Engineer: The target is a Rhizobium/Agrobacterium response regulator with a CheY-like receiver domain and a Fis-type HTH domain.

Target sequence: MTSADLIHSSGHPATARQNAVLIADAEVGTASPLVESLIGKGLHVCLADTADAARRHLRERTISFAIVELVFDDGDGIGLVEAIAARYPRCRTLVHSRFCNLSNAVKAIKSGGSDVLPKPTDVDFLIGVLLNKDLRQPTFRSSFPAPGNVRQEHIRDVYRSCGANVARAARQLSMHRRTLQRLLKRTPLL

Starting minibinder: SEEELREEIMDILEYLHETMPIFRYDDDGELVEPEDVNLDDFDDLEDFKRKLLTLVEWVRRQQAKQ

This is the structural model for those sequences.
Amino acid sequence: MTSADLIHSSGHPATARQNAVLIADAEVGTASPLVESLIGKGLHVCLADTADAARRHLRERTISFAIVELVFDDGDGIGLVEAIAARYPRCRTLVHSRFCNLSNAVKAIKSGGSDVLPKPTDVDFLIGVLLNKDLRQPTFRSSFPAPGNVRQEHIRDVYRSCGANVARAARQLSMHRRTLQRLLKRTPLL
Amino acid sequence: SEEELREEIMDILEYLHETMPIFRYDDDGELVEPEDVNLDDFDDLEDFKRKLLTLVEWVRRQQAKQ
């Protein structure tokens, strides 16, 4: 038996063992640090840049882990979370989204999400949550609200990801076009 | 007790409401407040609390970057 018999055509050692991660996120490509790290942990990575492509992976392969965006050109990620939970009840499904807020995070949890994290999230933290590697619970205490530029940077990030198209970004943010134009003129330091 | 757990979860939700960036806006650009969370919708409140605490940790990591 040669070493070639132990390595499939993609070079992934785990393809026959059903330890697959579905990444349903149009921003994630084969060269991403997330994909490289998951492969390095012995997981087979399936990429989907649309909701339809993700659903095809669900039909073709048992999925043990999933990382799902909330917004796709052809649909929403909540429906995909529900589909994964229905087909693979033991799959750990992490929602990782540029469009995350408290309301849709709660909705994603209701729909079968194992965890929800807004973008950006450090790759090591993301994978730790996905694989359920950190079970320590933080001591919750009251703290001052965090002010700052996170809200404005999110608005600008969505605008940029829409190719600087105000109408498209306004639809993604659920706001009127003129309102987004006013917000884009603000500075985070004012 | 379950009453204590429900109170803890409501405290965590209020913390997240005050500290997470809220990214849903109406047609006028005003922030859309989150809907009330009905804890009866969840079969396992300890699991729900754990998932919310993962979000709390995310907030703490964002604050540490500033």

Analyst: All structures and binding effects here are computed, so they are plausible guesses rather than measurements.

Engineer: The binder's loop residue Val32 has no steady target contact. Which way does V32Y push binding?

Analyst: Upward, in the prediction. Tyr32 packs against the target's Leu102 and Ser103, probably because its ring reaches where valine cannot. The binder shifts, giving up other Leu102 contacts but forming salt bridges from Asp11 and Glu14 to the target's Arg186 and Arg182. This mutant becomes the parent sequence.

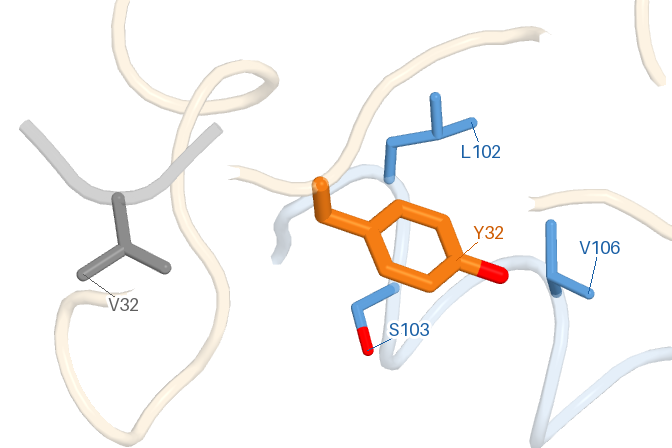
V32Y beside the target's Leu102, Ser103 and Val106, with the old side chain gray, the new one orange and target residues blue. Dashes in these pictures mark polar contacts in a single prediction; some don't hold up in repeat predictions, and the text doesn't count them.

Engineer: Nearby, Pro34 grazes the target's Thr179 and Arg182. How would P34L fare against the parent sequence?

Analyst: Likely on par. Leu34 only brushes the target's Leu102 and Arg182, apparently burying little. Proline stays.

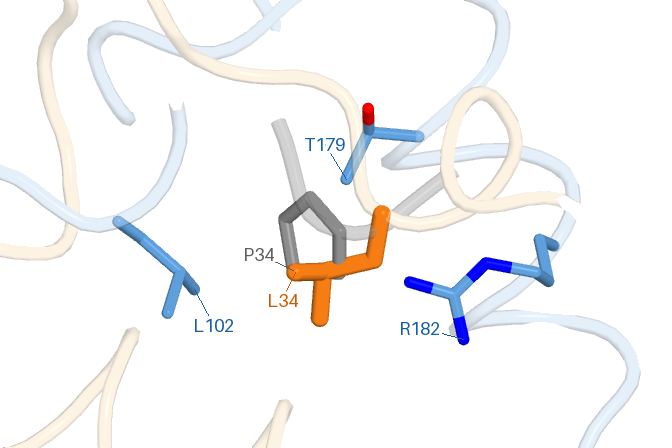
P34L with the target's Leu102, Thr179 and Arg182.

Engineer: In helix 2, Trp58 packs against the target's Leu117, Pro118, Thr121 and Phe125, hydrogen-bonding to Thr121 and the backbone of Pro118 and Pro120. Is binding impaired by W58M?

Analyst: Yes, predicted binding suffers. Methionine keeps most packing partners but none of the hydrogen bonds, suggesting this site needs the indole's breadth and polar NH.

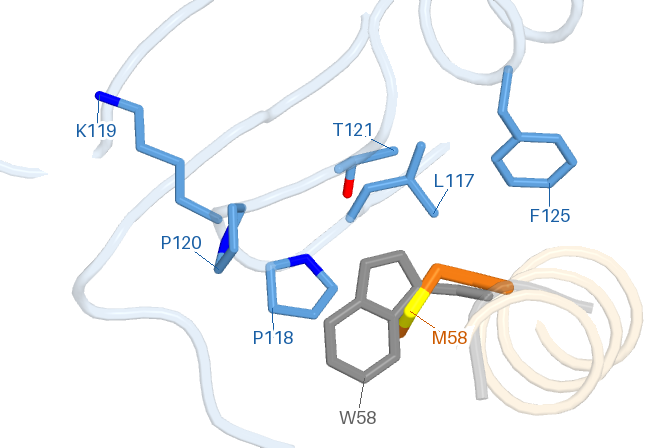
W58M with the target's Leu117, Pro118, Pro120, Thr121 and Phe125.

Engineer: Met10 in helix 1 rests on the target's Arg182, and Gln62 in helix 2 skims its Pro120. Does M10I+Q62R hurt?

Analyst: Yes, it is expected to. Ile10 loses contact, while Arg62 pairs with the target's Asp157. The binder moves and its Asp11 and Glu14 salt bridges break, perhaps outweighing the new pair.

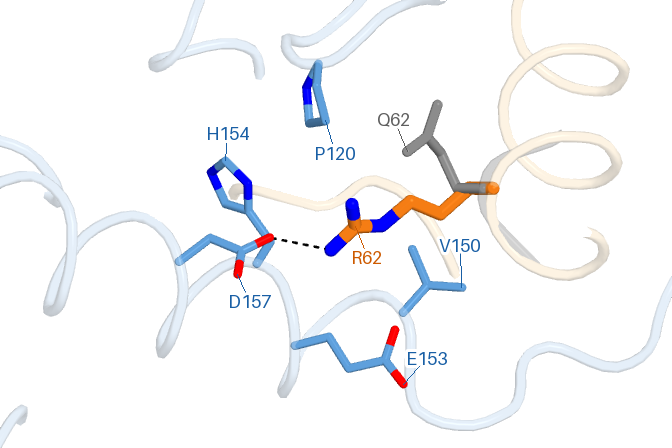
Q62R with the target's Pro120 and Asp157.

Engineer: Tyr32 lies on the target's Leu102 and Ser103, loop residue Asp44 has no steady contact, and Leu53 in helix 2 meets the target's Phe144. Is Y32W+D44E+L53Y better or worse?

Analyst: Neither; modelled binding looks about equal. Trp32 also reaches the target's Val106, Glu44 stays free, and Tyr53 just grazes its Pro138. Either large ring seems acceptable at 32. The parent sequence stands.

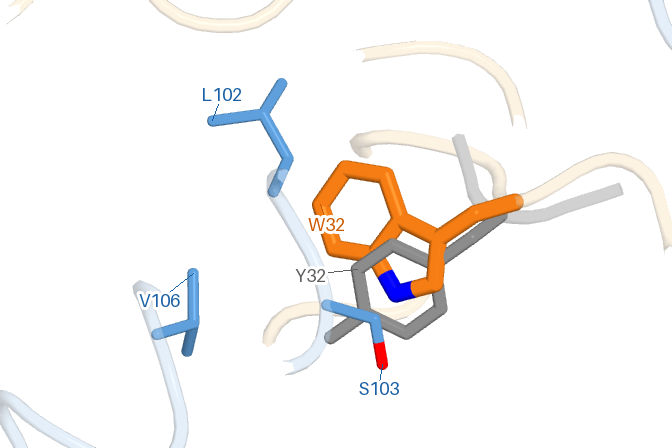
Y32W with the target's Leu102, Ser103 and Val106.

Engineer: Arg60 in helix 2 hydrogen-bonds to the target's Ser143 backbone. Would Y32V+R60E, which also removes that ring, be preferred?

Analyst: No, the parent sequence is predicted to bind better. Val32 loses contact, Glu60 hardly reaches the target's Phe144, and the binder shifts, breaking the Asp11 and Glu14 salt bridges. That largely undoes the first mutant's changes, implicating the missing ring, though Glu60 may contribute.

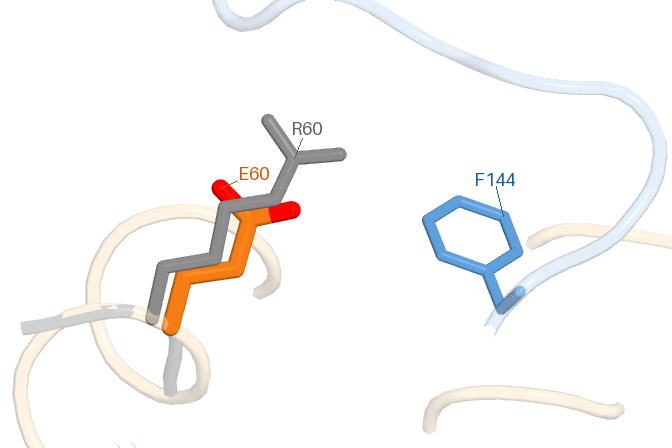
R60E with the target's Phe144.

Engineer: Met10 contacts the target's Arg182, and Arg61 in helix 2 its Phe125. Where does M10I+R61Y take binding?

Analyst: Nowhere, by the prediction, so neither edit is kept. Ile10 brushes the target's Arg182 and Arg186; Tyr61 retains Phe125 and hydrogen-bonds to Asp122. Isoleucine's tolerance here hints that Q62R drove the earlier loss.

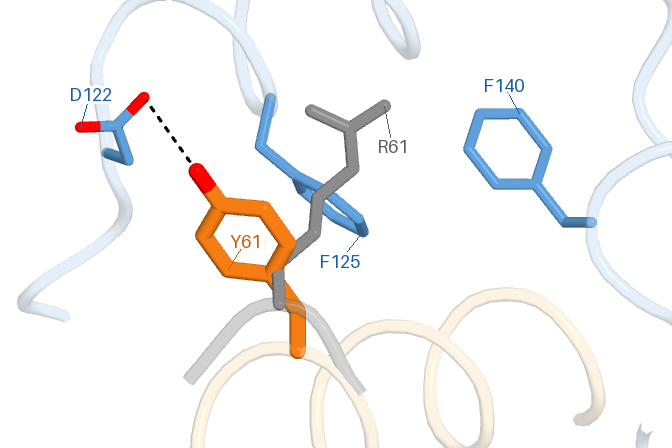
R61Y with the target's Asp122 and Phe125.

Engineer: In helix 2, Phe48 packs on the target's Ile109. Arg50 pairs with its Asp115 and bonds to its Ser114 backbone, but sits near the like-charged Arg92. How would F48I+R50E compare?

Analyst: Probably level, leaving the parent sequence unchanged. Ile48 still covers Ile109, and Glu50 pairs with the target's Arg136, seemingly trading one salt bridge for another.

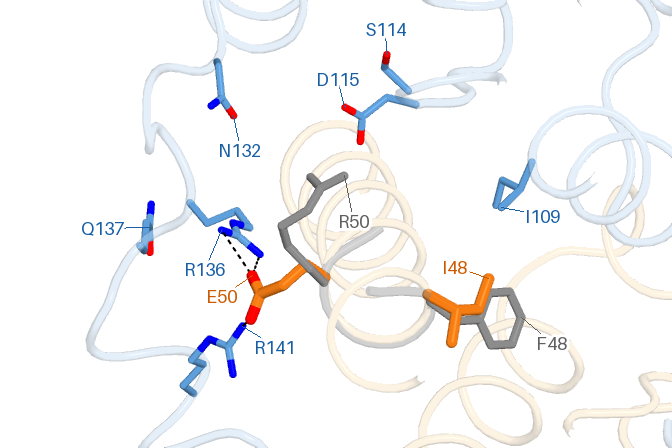
F48I+R50E with the target's Ile109, Ser114, Asp115 and Arg136.

Engineer: Leu55 in helix 2 touches the target's Pro118, and Arg60 its Ser143 backbone. Does L55M+R60Q impair binding?

Analyst: Not at all; predicted binding improves. Met55 reaches the target's Ala105, Gln60 skims Pro138, and the binder's Ile22 now covers Pro118. Flexible methionine may fit this nonpolar patch better, but the edits' effects can't be separated. Both join the parent sequence.

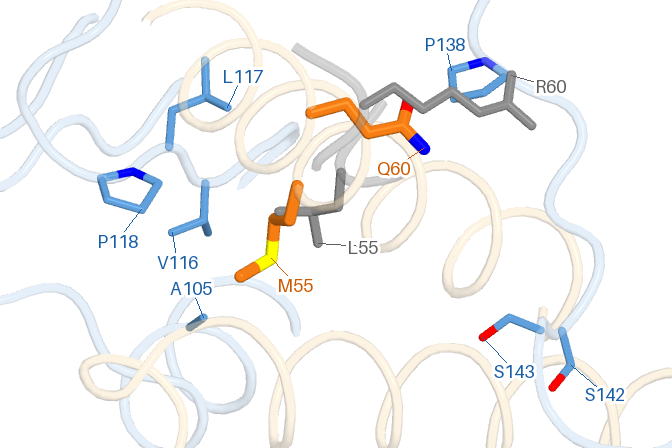
L55M+R60Q with the target's Ala105, Pro118, Pro138 and Ser143.

Engineer: In the loop, Ile22 sits on the target's Pro118, and Glu35 grazes its Arg177 and Arg178. Does I22A+E35D hurt?

Analyst: No, computed binding is essentially unchanged. Ala22 loses Pro118, while Asp35 forms a salt bridge with the target's Arg182, possibly compensating. The mutant is set aside.

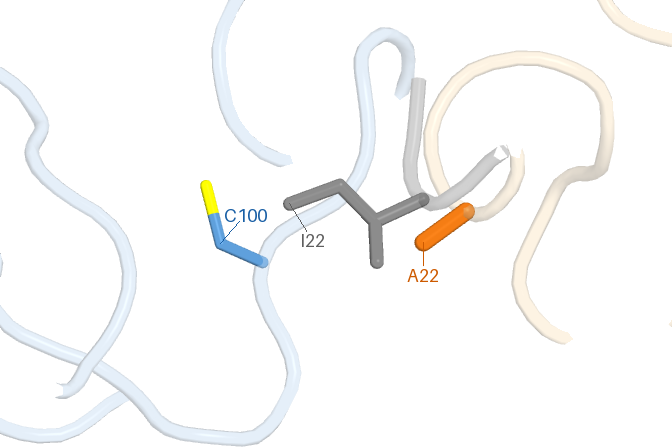
I22A with the target's Cys100.

Engineer: His17 in helix 1 has no steady target contact. Does H17R leave binding better or worse?

Analyst: Far worse, in the prediction. Arg17 packs against the target's Leu102, the binder shifts, and its Ile22 and Phe23 lose Pro118, with Phe23 also leaving Leu102. In this sequence, the long arginine may crowd the loop out of position.

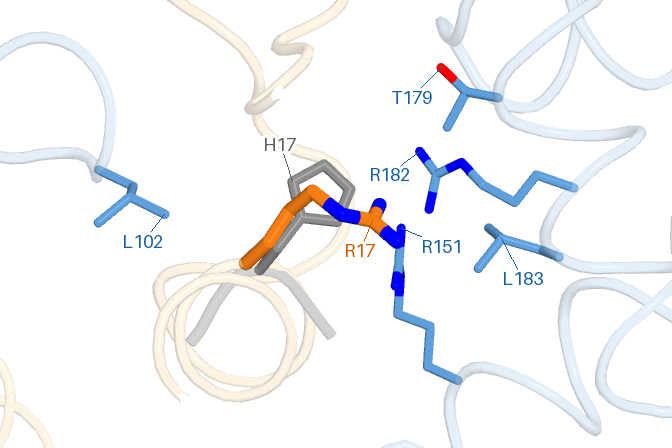
H17R with the target's Leu102, Thr179 and Arg182.

Engineer: Glu3 in helix 1 makes no steady contact, while loop residue Asp27 hydrogen-bonds to the target's Asn101 and Asn104. Would E3D+D27N be preferred?

Analyst: No; neither sequence has a predicted edge, so nothing changes. Asp3 stays free and Asn27 keeps both bonds, which apparently need no charge.

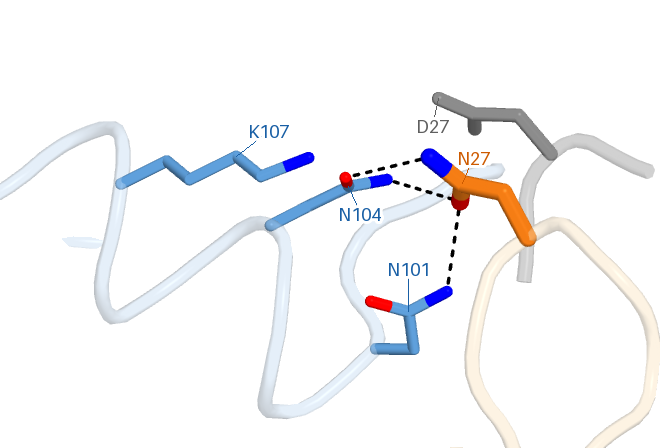
D27N with the target's Asn101 and Asn104.

Engineer: His17 and loop residue Met20 lack steady contacts, and Ile22 rests on the target's Pro118. Which way does H17R+M20S+I22A move binding?

Analyst: Upward, as modelled. Arg17 now only brushes the target's Leu102, Ser20 stays free, and Ala22 keeps Pro118. The binder's Leu16 gains Leu102, and its Trp58 gains Phe125. Since H17R alone fares so poorly, the smaller neighbors may make room for arginine. All three enter the parent sequence.

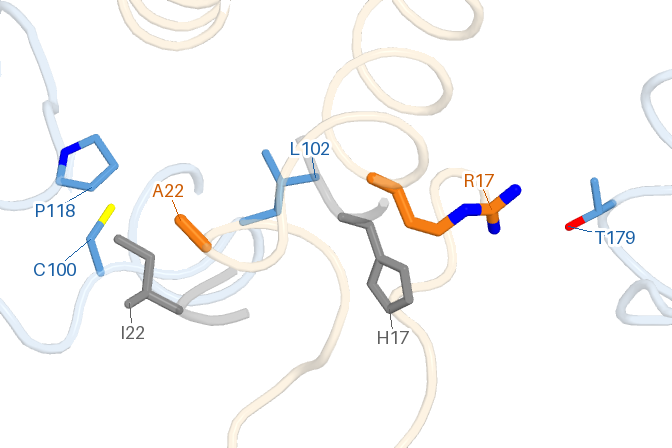
H17R+I22A with the target's Cys100, Leu102 and Pro118.

Engineer: Glu14 and Glu35 both pair with the target's Arg182, and Leu53 skims its Pro138 and Phe140. How would E14S+E35H+L53W fare?

Analyst: Likely on par, and it isn't adopted. Ser14 and His35 lose contact and the binder shifts, but Trp53 packs against Pro138 and Phe140, perhaps offsetting the lost salt bridges.

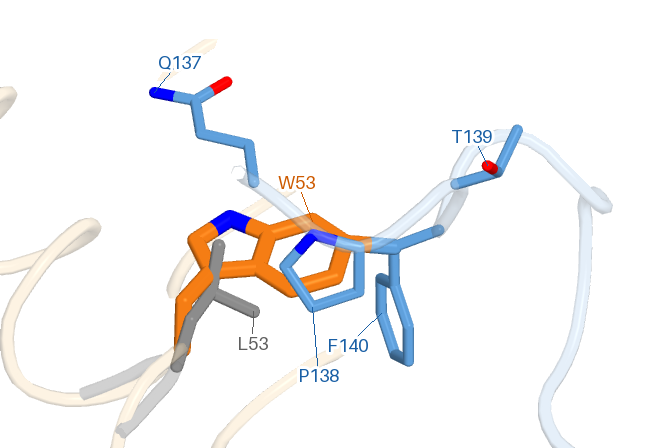
L53W with the target's Pro138 and Phe140.

Engineer: Loop residue Asp41 forms a salt bridge with the target's Lys110, and Leu53 has those light contacts. Is binding impaired by D41S+L53G?

Analyst: No, predicted binding is preserved, though the parent sequence stays. Ser41 holds Lys110 through a backbone hydrogen bond, and Gly53 still grazes Pro138. Neither original side chain seems essential.

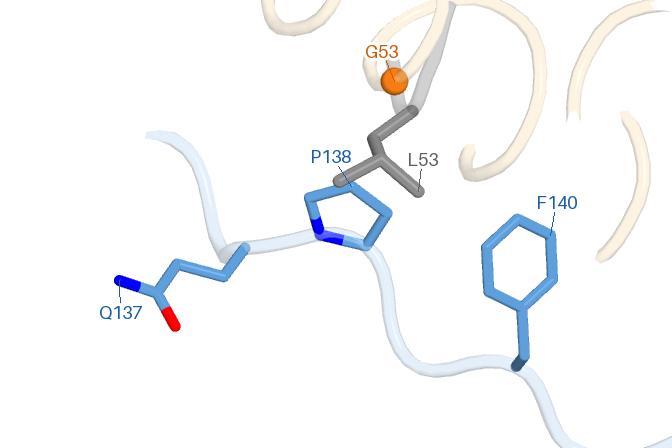
L53G with the target's Gln137, Pro138 and Phe140.

Engineer: In helix 1, Glu7 brushes the target's Arg186 and Ile12 packs on its Phe140. Does E7D+I12L hurt?

Analyst: No, expected binding holds steady. Both replacements keep those contacts, as their similar chemistry would suggest. Neither is retained.

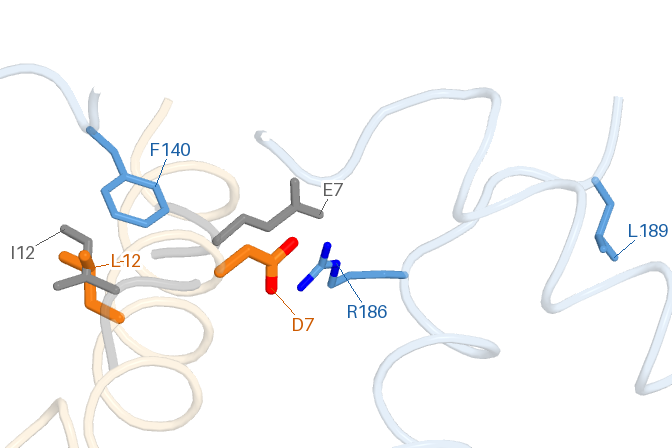
E7D+I12L with the target's Phe140 and Arg186.

Engineer: Loop residue Tyr25 grazes the target's Asn101, Glu35 contacts its Arg178 and Arg182, and Arg61 its Phe125. Is Y25H+E35Y+R61Q better or worse?

Analyst: About equal in the prediction, so the parent sequence remains. All three keep their partners, with Tyr35 hydrogen-bonding to Arg182. That bond and the ring's packing may replace the salt bridge.

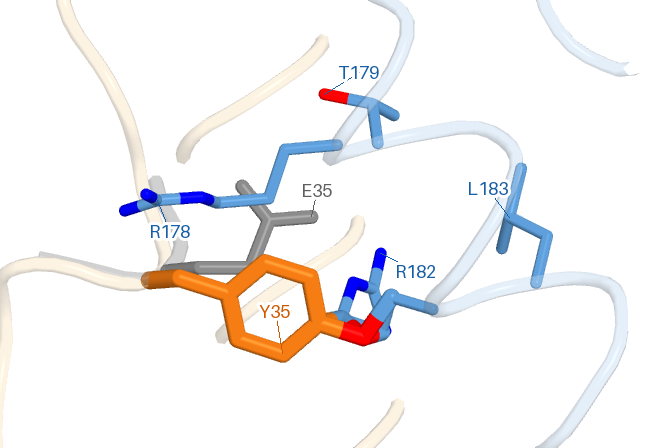
E35Y with the target's Arg178 and Arg182.

Engineer: Met10 rests on the target's Arg182, loop residue Glu33 touches its His176 and pairs with Arg178, and Phe48 covers its Ile109. Would M10Q+E33R+F48S be preferred?

Analyst: No, the parent sequence should bind better, as computed. Gln10 and Arg33 lose contact, Ser48 scarcely reaches Ile109, and the binder shifts. Repulsion from the target's arginines and lost nonpolar packing are both plausible causes.

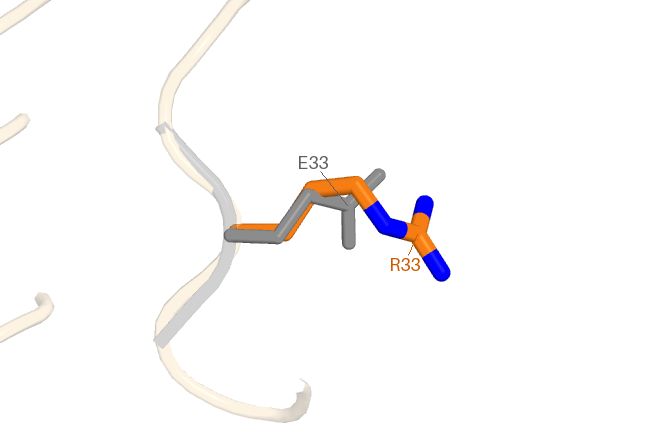
E33R, with no target residue close enough to be drawn.

Engineer: Which design comes out best, and what does this target want?

Analyst: The best carries H17R+M20S+I22A+V32Y+L55M+R60Q and is predicted to bind far better than the start, with a confidently modelled interface.

Final sequence: SEEELREEIMDILEYLRETSPAFRYDDDGELYEPEDVNLDDFDDLEDFKRKLLTMVEWVQRQQAKQ

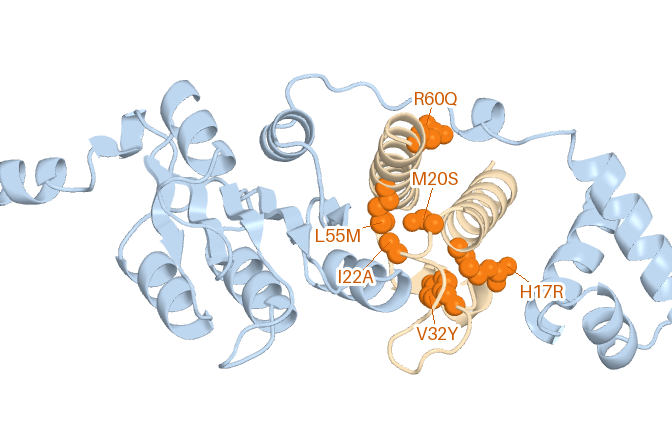
The final complex, with the target pale blue, the binder pale orange and side chains that differ from the start as orange spheres.

Analyst: The predictions favor tryptophan at binder position 58, packing and hydrogen-bonding along the target's Leu117 to Phe125, and a large aromatic at 32 against its Leu102 and Ser103. Nonpolar side chains at 48 and 55 suit the target's Ile109 and Ala105, with Met55 favored alongside Gln60. The binder's Ile12 and Tyr15 cover the target's Phe140, and Phe23 spans its Leu102 and Pro118.

Acidic residues at binder positions 11, 14, 33, 35 and 36 complement the target's Arg178, Arg182 and Arg186, although 14 and 35 appear replaceable, as do 41, 53 and 61. The predictions argue against shrinking 32 or 58, and against arginine at 17 without small residues at 20 and 22. Less certainly, since each comes with other edits, they discourage arginine at 33 or 62 and serine at 48.